Tuning an antibody against a DUF4314 domain-containing protein

The target is a DUF4314 domain-containing protein, with this sequence: MKNRHTVVEALRALEGKRVELVEMKDPYTKLKPGTKGTVAFVDDMGTLHVDWDTGSKLGLVHGEDDYRVIK

The starting antibody Fv, numbered sequentially along each chain, was: VH: EVQLVESGAEVVKPGASVKMSCKASGYTFTKYYIHWIKQTPGQGLEWIGAIHTGSGRTSYTQKFKVKATLTSDKSSSTAYMQLSSLTSEDSAVYFCARGHPRSEDRMYYWGQGTSVTVSS VL: DIVMTQSPASLTVSLGQRATISCRASKSFSEDGEDILHWYQQRPGQPPKLLIYLVDSLESGVPARFNGSGSGTDFTLNIHPVEEEDAATYYCQHFFRDLITFGSGTKLEIK

Predicted starting complex, target first:
């Protein structure tokens, strides 16, 4: 397994990319699986800050939340 | 326990600038946005903007894009707001607040407020 | 830009009765997705406190006598039965993308 610095740098390539929510085990959201958004930026903790098409700013935590990159 | 402690009251002259602080503790400072909210007597709450303290990214309400500048210092876990070209309309209580990385659309923790009085 | 208008601006309610507070958005985002609407309570001399998130979900530690509802442009906070400690100003708050907008506020007094 790569260290966090290497993982975060790889994740930053996702900035500007489209993603789709697959599953989130977080009680703070009502976003549905299949919701799409654009990665605005990736922070040093590996959180993807997403501008969801629904208007949400829900963050994705890599390794905890289930998402896919779409073109 | 999460705490946000704001700097003390300010009395300033019209045309000056003021910089207030919000010292965070009890959590990983760089993981969260810090929001800033203005409250005037009788006018209620106005969202000024927010800063993601880890990345430095900021968002502002259009009204405040020129008036306010949000910064932060990772080493001291402190967020700052500077208000420029002060007028009597800037007299208010200013809160800092924090959300959650998965719900930055709402504020769970609030500072006690910084009172700014612009004396004419 | 969105304007959030609350009504009434103030109300006085007898202990044990129902308080109803309305929050209206100048436009709706329901067609594009989620209604991101929250309610805060602010007691005199204190910062605001989150009560209800995402229209109808109670924040931890908030009594069940607080109830949120609504969709689109019209949202409601109900307090039943009203208790003395509920004397406060209540704000709705909308979110869309990177913008947060507070409602005009409603002051609740207990008689």
């Amino acid at each position: 397994m790569k260290n966090r610095h290497t993982v975060v740098e790889a994740l930053r390539a996702l900035e500007g990319k489209r993603v789709e929510l697959v599953e989130m085990k977080d009680p703070y959201t009502k976003l549905k699986p299949g919701t799409k958004g654009t990665v605005a930026f990736v922070d040093d903790m590996g959180t993807l800050h997403v501008d969801w098409d629904t208007g949400s700013k829900l963050g994705l935590v890599h390794g905890e939340d289930d998402y896919r990159v779409i073109k | 326990e999460v705490q946000l402690v704001e700097s003390g009251a300010e009395v300033v002259k019209p045309g000056a600038s003021v910089k207030m602080s919000c010292k965070a503790s009890g959590y990983t400072f760089t993981k969260y946005y810090i929001h800033w909210i203005k409250q005037t007597p009788g006018q209620g709450l106005e969202w000024i903007g927010a800063i993601h303290t880890g990345s430095g990214r900021t968002s502002y309400t259009q009204k405040f894009k020129v008036k306010a500048t949000l910064t932060s210092d990772k080493s001291s876990s402190t967020a700052y707001m500077q208000l420029s070209s002060l007028t009597s309309e800037d007299s208010a209580v200013y809160f800092c607040a924090r959300g959650h990385p998965r719900s930055e659309d709402r504020m769970y923790y609030w500072g006690q407020g910084t009172s700014v009085t612009v004396s004419s | 830009d969105i304007v959030m208008t609350q009504s009434p601006a103030s109300l006085t309610v007898s202990l044990g009765q129902r308080a109803t507070i309305s929050c209206r958005a100048s436009k709706s985002f329901s067609e594009d997705g989620e209604d991101i609407l929250h309610w805060y309570q602010q007691r005199p001399g204190q910062p605001p406190k989150l009560l209800i998130y995402l229209v109808d979900s109670l924040e931890s530690g908030v009594p069940a006598r607080f109830n949120g509802s609504g969709s689109g442009t019209d949202f409601t906070l109900n307090i039943h039965p009203v208790e003395e400690e509920d004397a406060a100003t209540y704000y709705c708050q909308h979110f869309f993308r990177d913008l947060i907008t507070f409602g005009s506020g409603t002051k609740l007094e207990i008689k």

However plausible they look, all structures and binding effects here were computed, not measured.

The first mutant carried heavy T28→V in CDR-H1 and ended up with about the same predicted binding as the starting design. Threonine only grazed the target's M45, and so did valine. Trading a hydroxyl for a methyl seemed to matter little at the edge of the interface, and the swap was not kept.

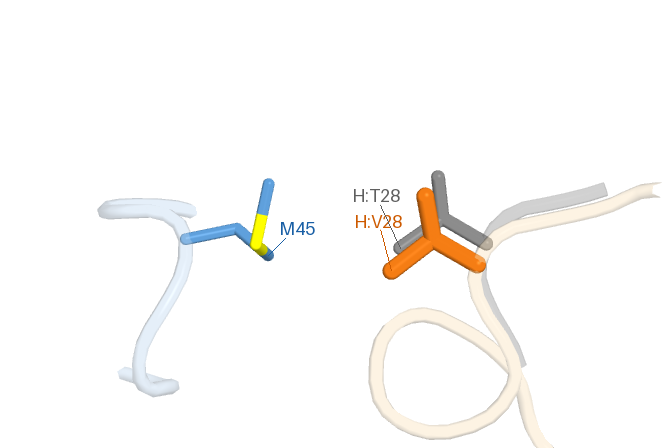
Heavy T28→V beside the target's M45, with the old side chain in gray, the new one in orange and target residues in blue. Throughout, dashed lines are the polar contacts of just the one model drawn; only those that persist from model to model count as bonds in the text.

Light F96→W, in CDR-L3, was predicted to be level with the parent, the best design so far. Both rings rested against G55 in a target loop. The larger tryptophan found no additional partner, and F96 stayed.

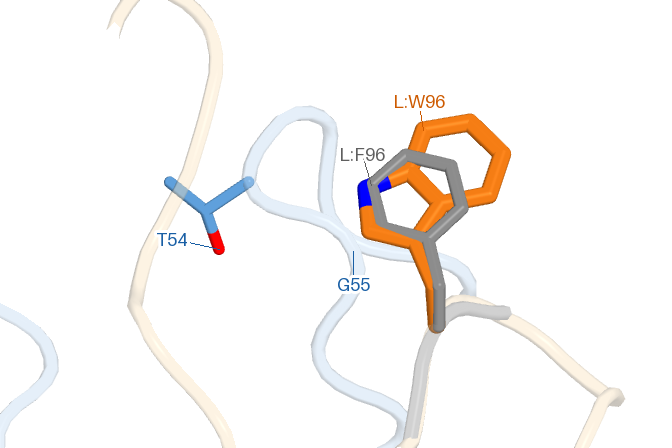
Light F96→W with the target's T54 and G55.

After light R97→G, also in CDR-L3, the predicted affinity was lower. Arginine had hydrogen-bonded to the backbone of the target's W52, while its own backbone bonded to that of G55. Glycine lost both bonds and merely brushed G55 and K57. Removing the side chain may also have loosened the loop, which would explain losing a bond that needs only backbone. Heavy R102 gained a contact with the target's L58, but the mutant was dropped.

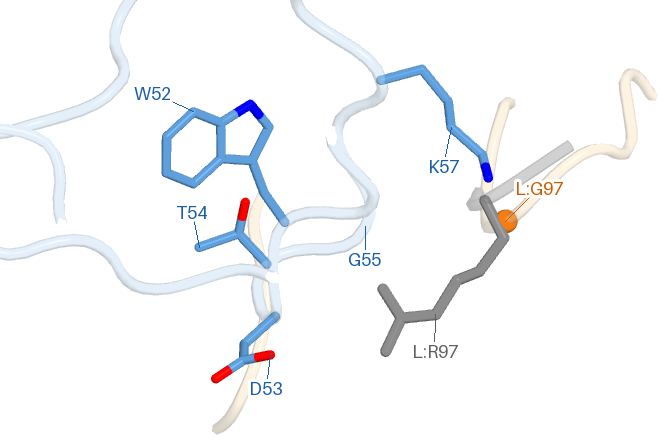
Light R97→G with the target's W52, D53, T54, G55 and K57.

The outcome of light G33→A, in CDR-L1, was a predicted gain in binding. Both residues only skimmed the target's T54, so the contacts do not explain it. Alanine permits fewer backbone shapes than glycine and may have steadied the loop. This mutant became the parent.

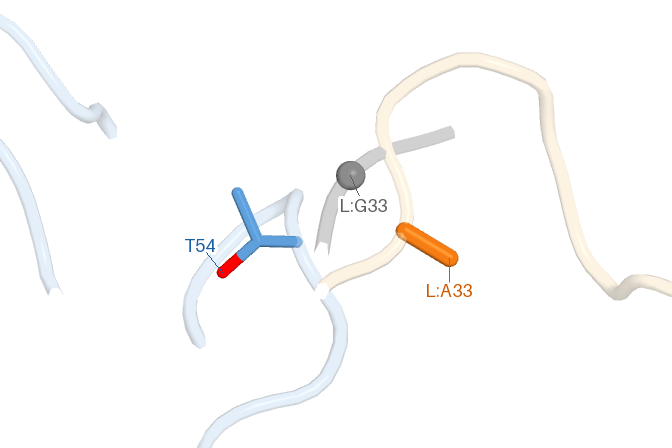
Light G33→A beside the target's T54.

With heavy R57→E in CDR-H2, the binder ended up binding worse in the prediction. Arginine had lain against F41 on a target strand and hydrogen-bonded to the backbone of A40. Glutamate kept the F41 contact but lost the bond, probably because a carboxylate cannot donate one to a backbone carbonyl. Heavy Y33 settled against F41, evidently without making up the difference, and R57 was retained.

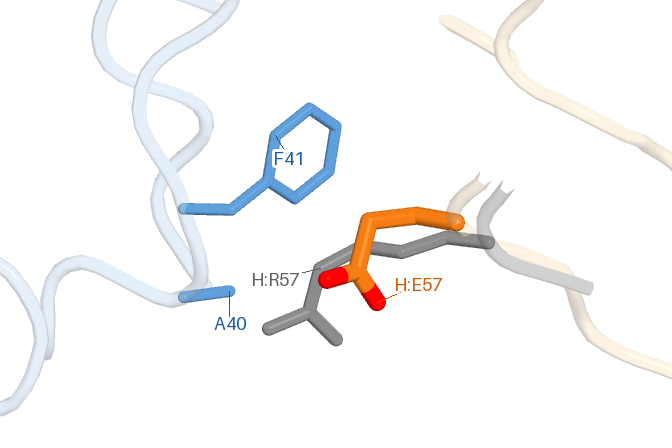
Heavy R57→E with the target's A40 and F41.

Heavy E104→F, in CDR-H3, was computed to rank above the parent. Glutamate had made no lasting contact with the target, whereas phenylalanine packed against its K57. Lysine has a long hydrocarbon stem beneath its charge, which can make a good surface for a ring. Heavy R102 also gained a backbone-to-backbone hydrogen bond with the target's G59, so a better-seated loop may have contributed. The swap joined light G33→A in the parent.

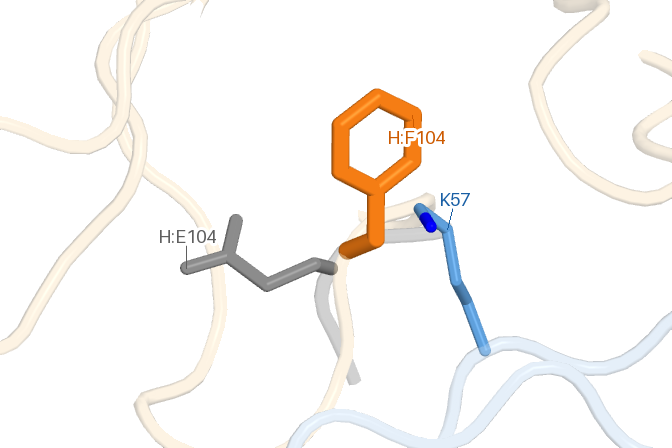
Heavy E104→F beside the target's K57.

After heavy H52→Y in CDR-H2, the modelled affinity fell. Histidine had packed against the target's F41 and D43 and hydrogen-bonded to D43. Tyrosine did all of that and reached H49 too, but nearby heavy S55 lost its contact with F41. The bigger ring may have nudged the loop away from the strand, so an added contact need not mean a better fit. H52 stayed.

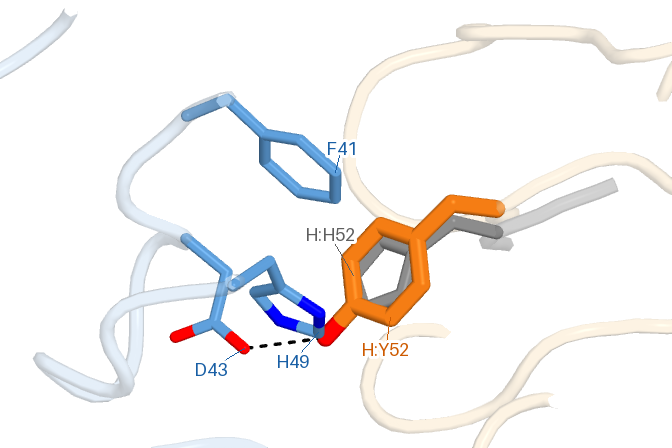
Heavy H52→Y with the target's F41, D43 and H49.

Heavy S55→A, in the same loop, brought no real change in predicted binding. Alanine sat against the target's F41 just as serine had, suggesting that the hydroxyl contributed little. The parent was unchanged.

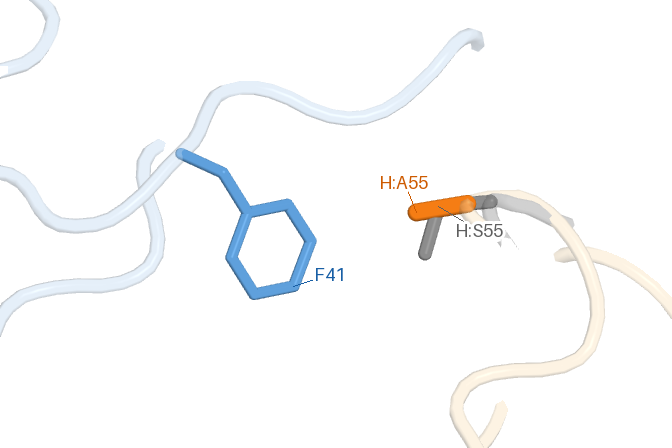
Heavy S55→A beside the target's F41.

As for heavy R106→W in CDR-H3, the binder was expected to bind about as well as before. Arginine had both leaned on the target's Y28 and hydrogen-bonded to its backbone. Tryptophan gave up the bond but kept the packing, and its broad ring may have compensated. The swap was not carried forward.

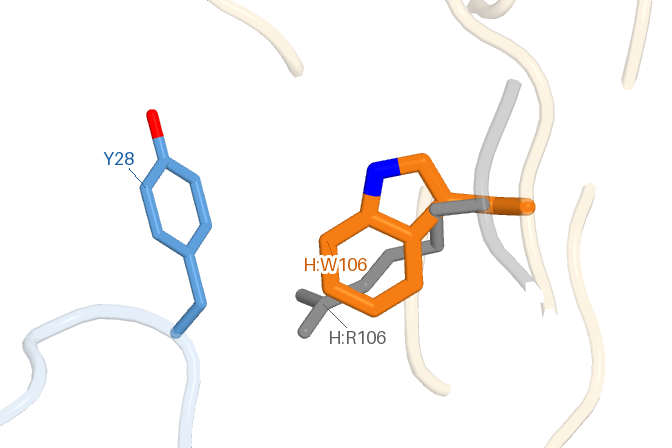
Heavy R106→W beside the target's Y28.

Heavy H52→R, back in CDR-H2, landed far below the parent in predicted binding. Histidine had fitted against the target's F41 and D43, with a hydrogen bond to the latter. Arginine might look like a natural partner for that aspartate, but the mutant could not be placed on the target with confidence, leaving no contacts to interpret. Together with the tyrosine result, this suggested a site with little room for longer side chains. The mutant was discarded.

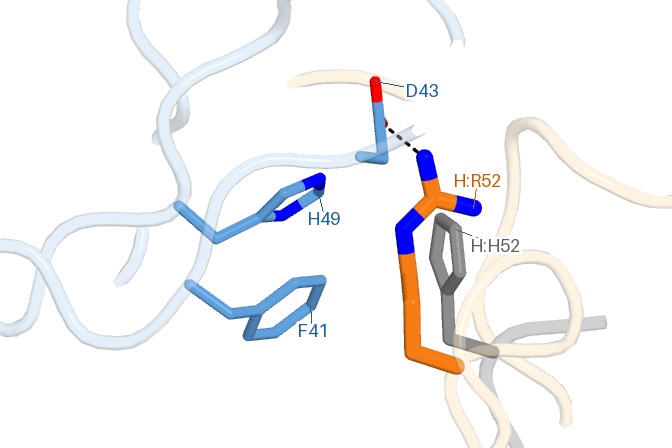
Heavy H52→R with the target's F41, D43 and H49.

After heavy Y33→F in CDR-H1, the computed affinity was about the same. Tyrosine had been in glancing contact with the target's F41, H49 and K57, while phenylalanine packed on F41 alone. Neither the closer contact nor the missing hydroxyl seemed to count for much, and Y33 remained.

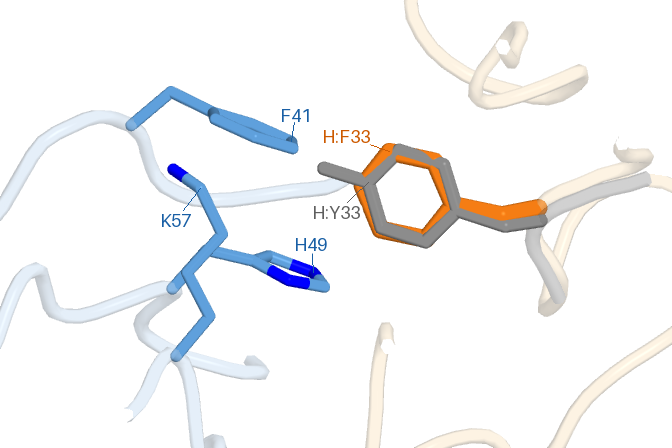
Heavy Y33→F with the target's F41, H49 and K57.

The outcome of light Y53→W, a framework swap next to CDR-L2, was no real change in modelled binding. A faint touch on the target's Y28 became an equally faint one on P27. Light S57 gained a hydrogen bond to the target's K30, with no apparent benefit, and the parent stood.

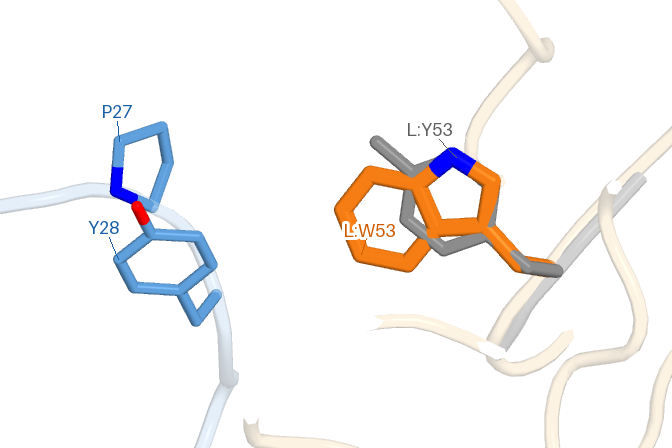
Light Y53→W with the target's P27 and Y28.

With light F96→H in CDR-L3, the binder ended up much as before in predicted binding. Histidine lay against the target's G55, as phenylalanine and tryptophan had. Glycine leaves its backbone exposed, and any of these flat rings seemed able to cover it. F96 was kept.

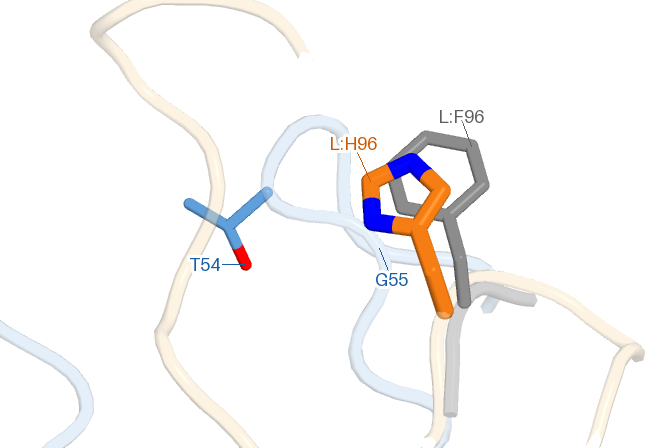
Light F96→H with the target's T54 and G55.

Heavy R106→P, in CDR-H3, was predicted to fall below the parent. Arginine's packing and hydrogen bond with the target's Y28 both disappeared, and proline held no steady contact in their place. Since tryptophan had been tolerated without the bond, the likelier cost was the lost packing, perhaps along with proline's constraint on the backbone. R106 stayed.

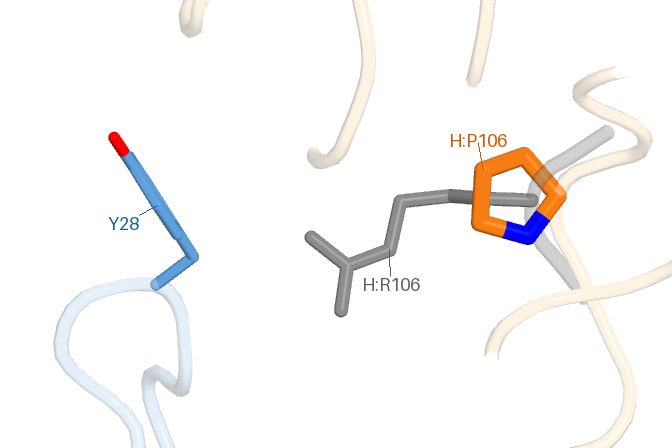
Heavy R106→P beside the target's Y28.

After heavy P101→F, also in CDR-H3, the predicted affinity was higher. Proline had not engaged the target consistently, but phenylalanine reached V61 in a target loop. Covering that nonpolar side chain with a ring was a plausible source of the gain, though removing proline may also have let the CDR adjust. The swap was kept.

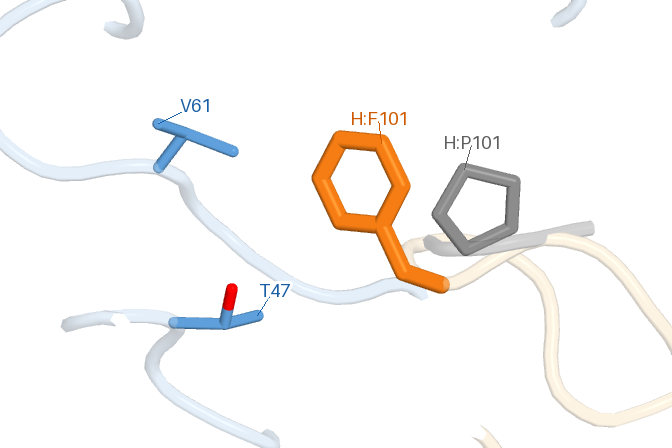
Heavy P101→F with the target's T47 and V61.

The best design combined light G33→A, heavy E104→F and heavy P101→F. It was predicted to bind far better than the starting antibody, with moderate confidence in the modelled interface. Its sequence was: VH: EVQLVESGAEVVKPGASVKMSCKASGYTFTKYYIHWIKQTPGQGLEWIGAIHTGSGRTSYTQKFKVKATLTSDKSSSTAYMQLSSLTSEDSAVYFCARGHFRSFDRMYYWGQGTSVTVSS VL: DIVMTQSPASLTVSLGQRATISCRASKSFSEDAEDILHWYQQRPGQPPKLLIYLVDSLESGVPARFNGSGSGTDFTLNIHPVEEEDAATYYCQHFFRDLITFGSGTKLEIK

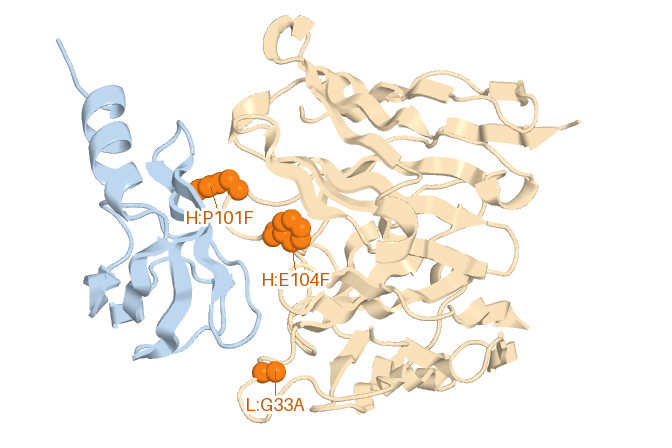
The whole final complex, with the target in pale blue, the binder in pale orange and side chains that differ from the start as orange spheres.

For this target, the predictions favor aromatic rings where CDR-H3 had been making no steady contact: heavy 101 against the target's V61 and heavy 104 against its K57. Between them, heavy R102 formed salt bridges with the target's E64 and D65, while light D56 and D98 paired with its K30 and K57, though none of these charges was varied. Alanine is preferred to glycine at light 33, for reasons the contacts leave open.

The predictions also favor keeping a compact histidine at heavy 52 against the target's F41 and D43, arginines at heavy 57 and light 97 to bond with target backbone, and a large side chain at heavy 106 to cover the target's Y28. Light 96 accepted each ring tried, and conservative swaps at heavy 28, 33 and 55 and light 53 made little difference. The changes to avoid are longer side chains at heavy 52, an acid at heavy 57, glycine at light 97 and proline at heavy 106.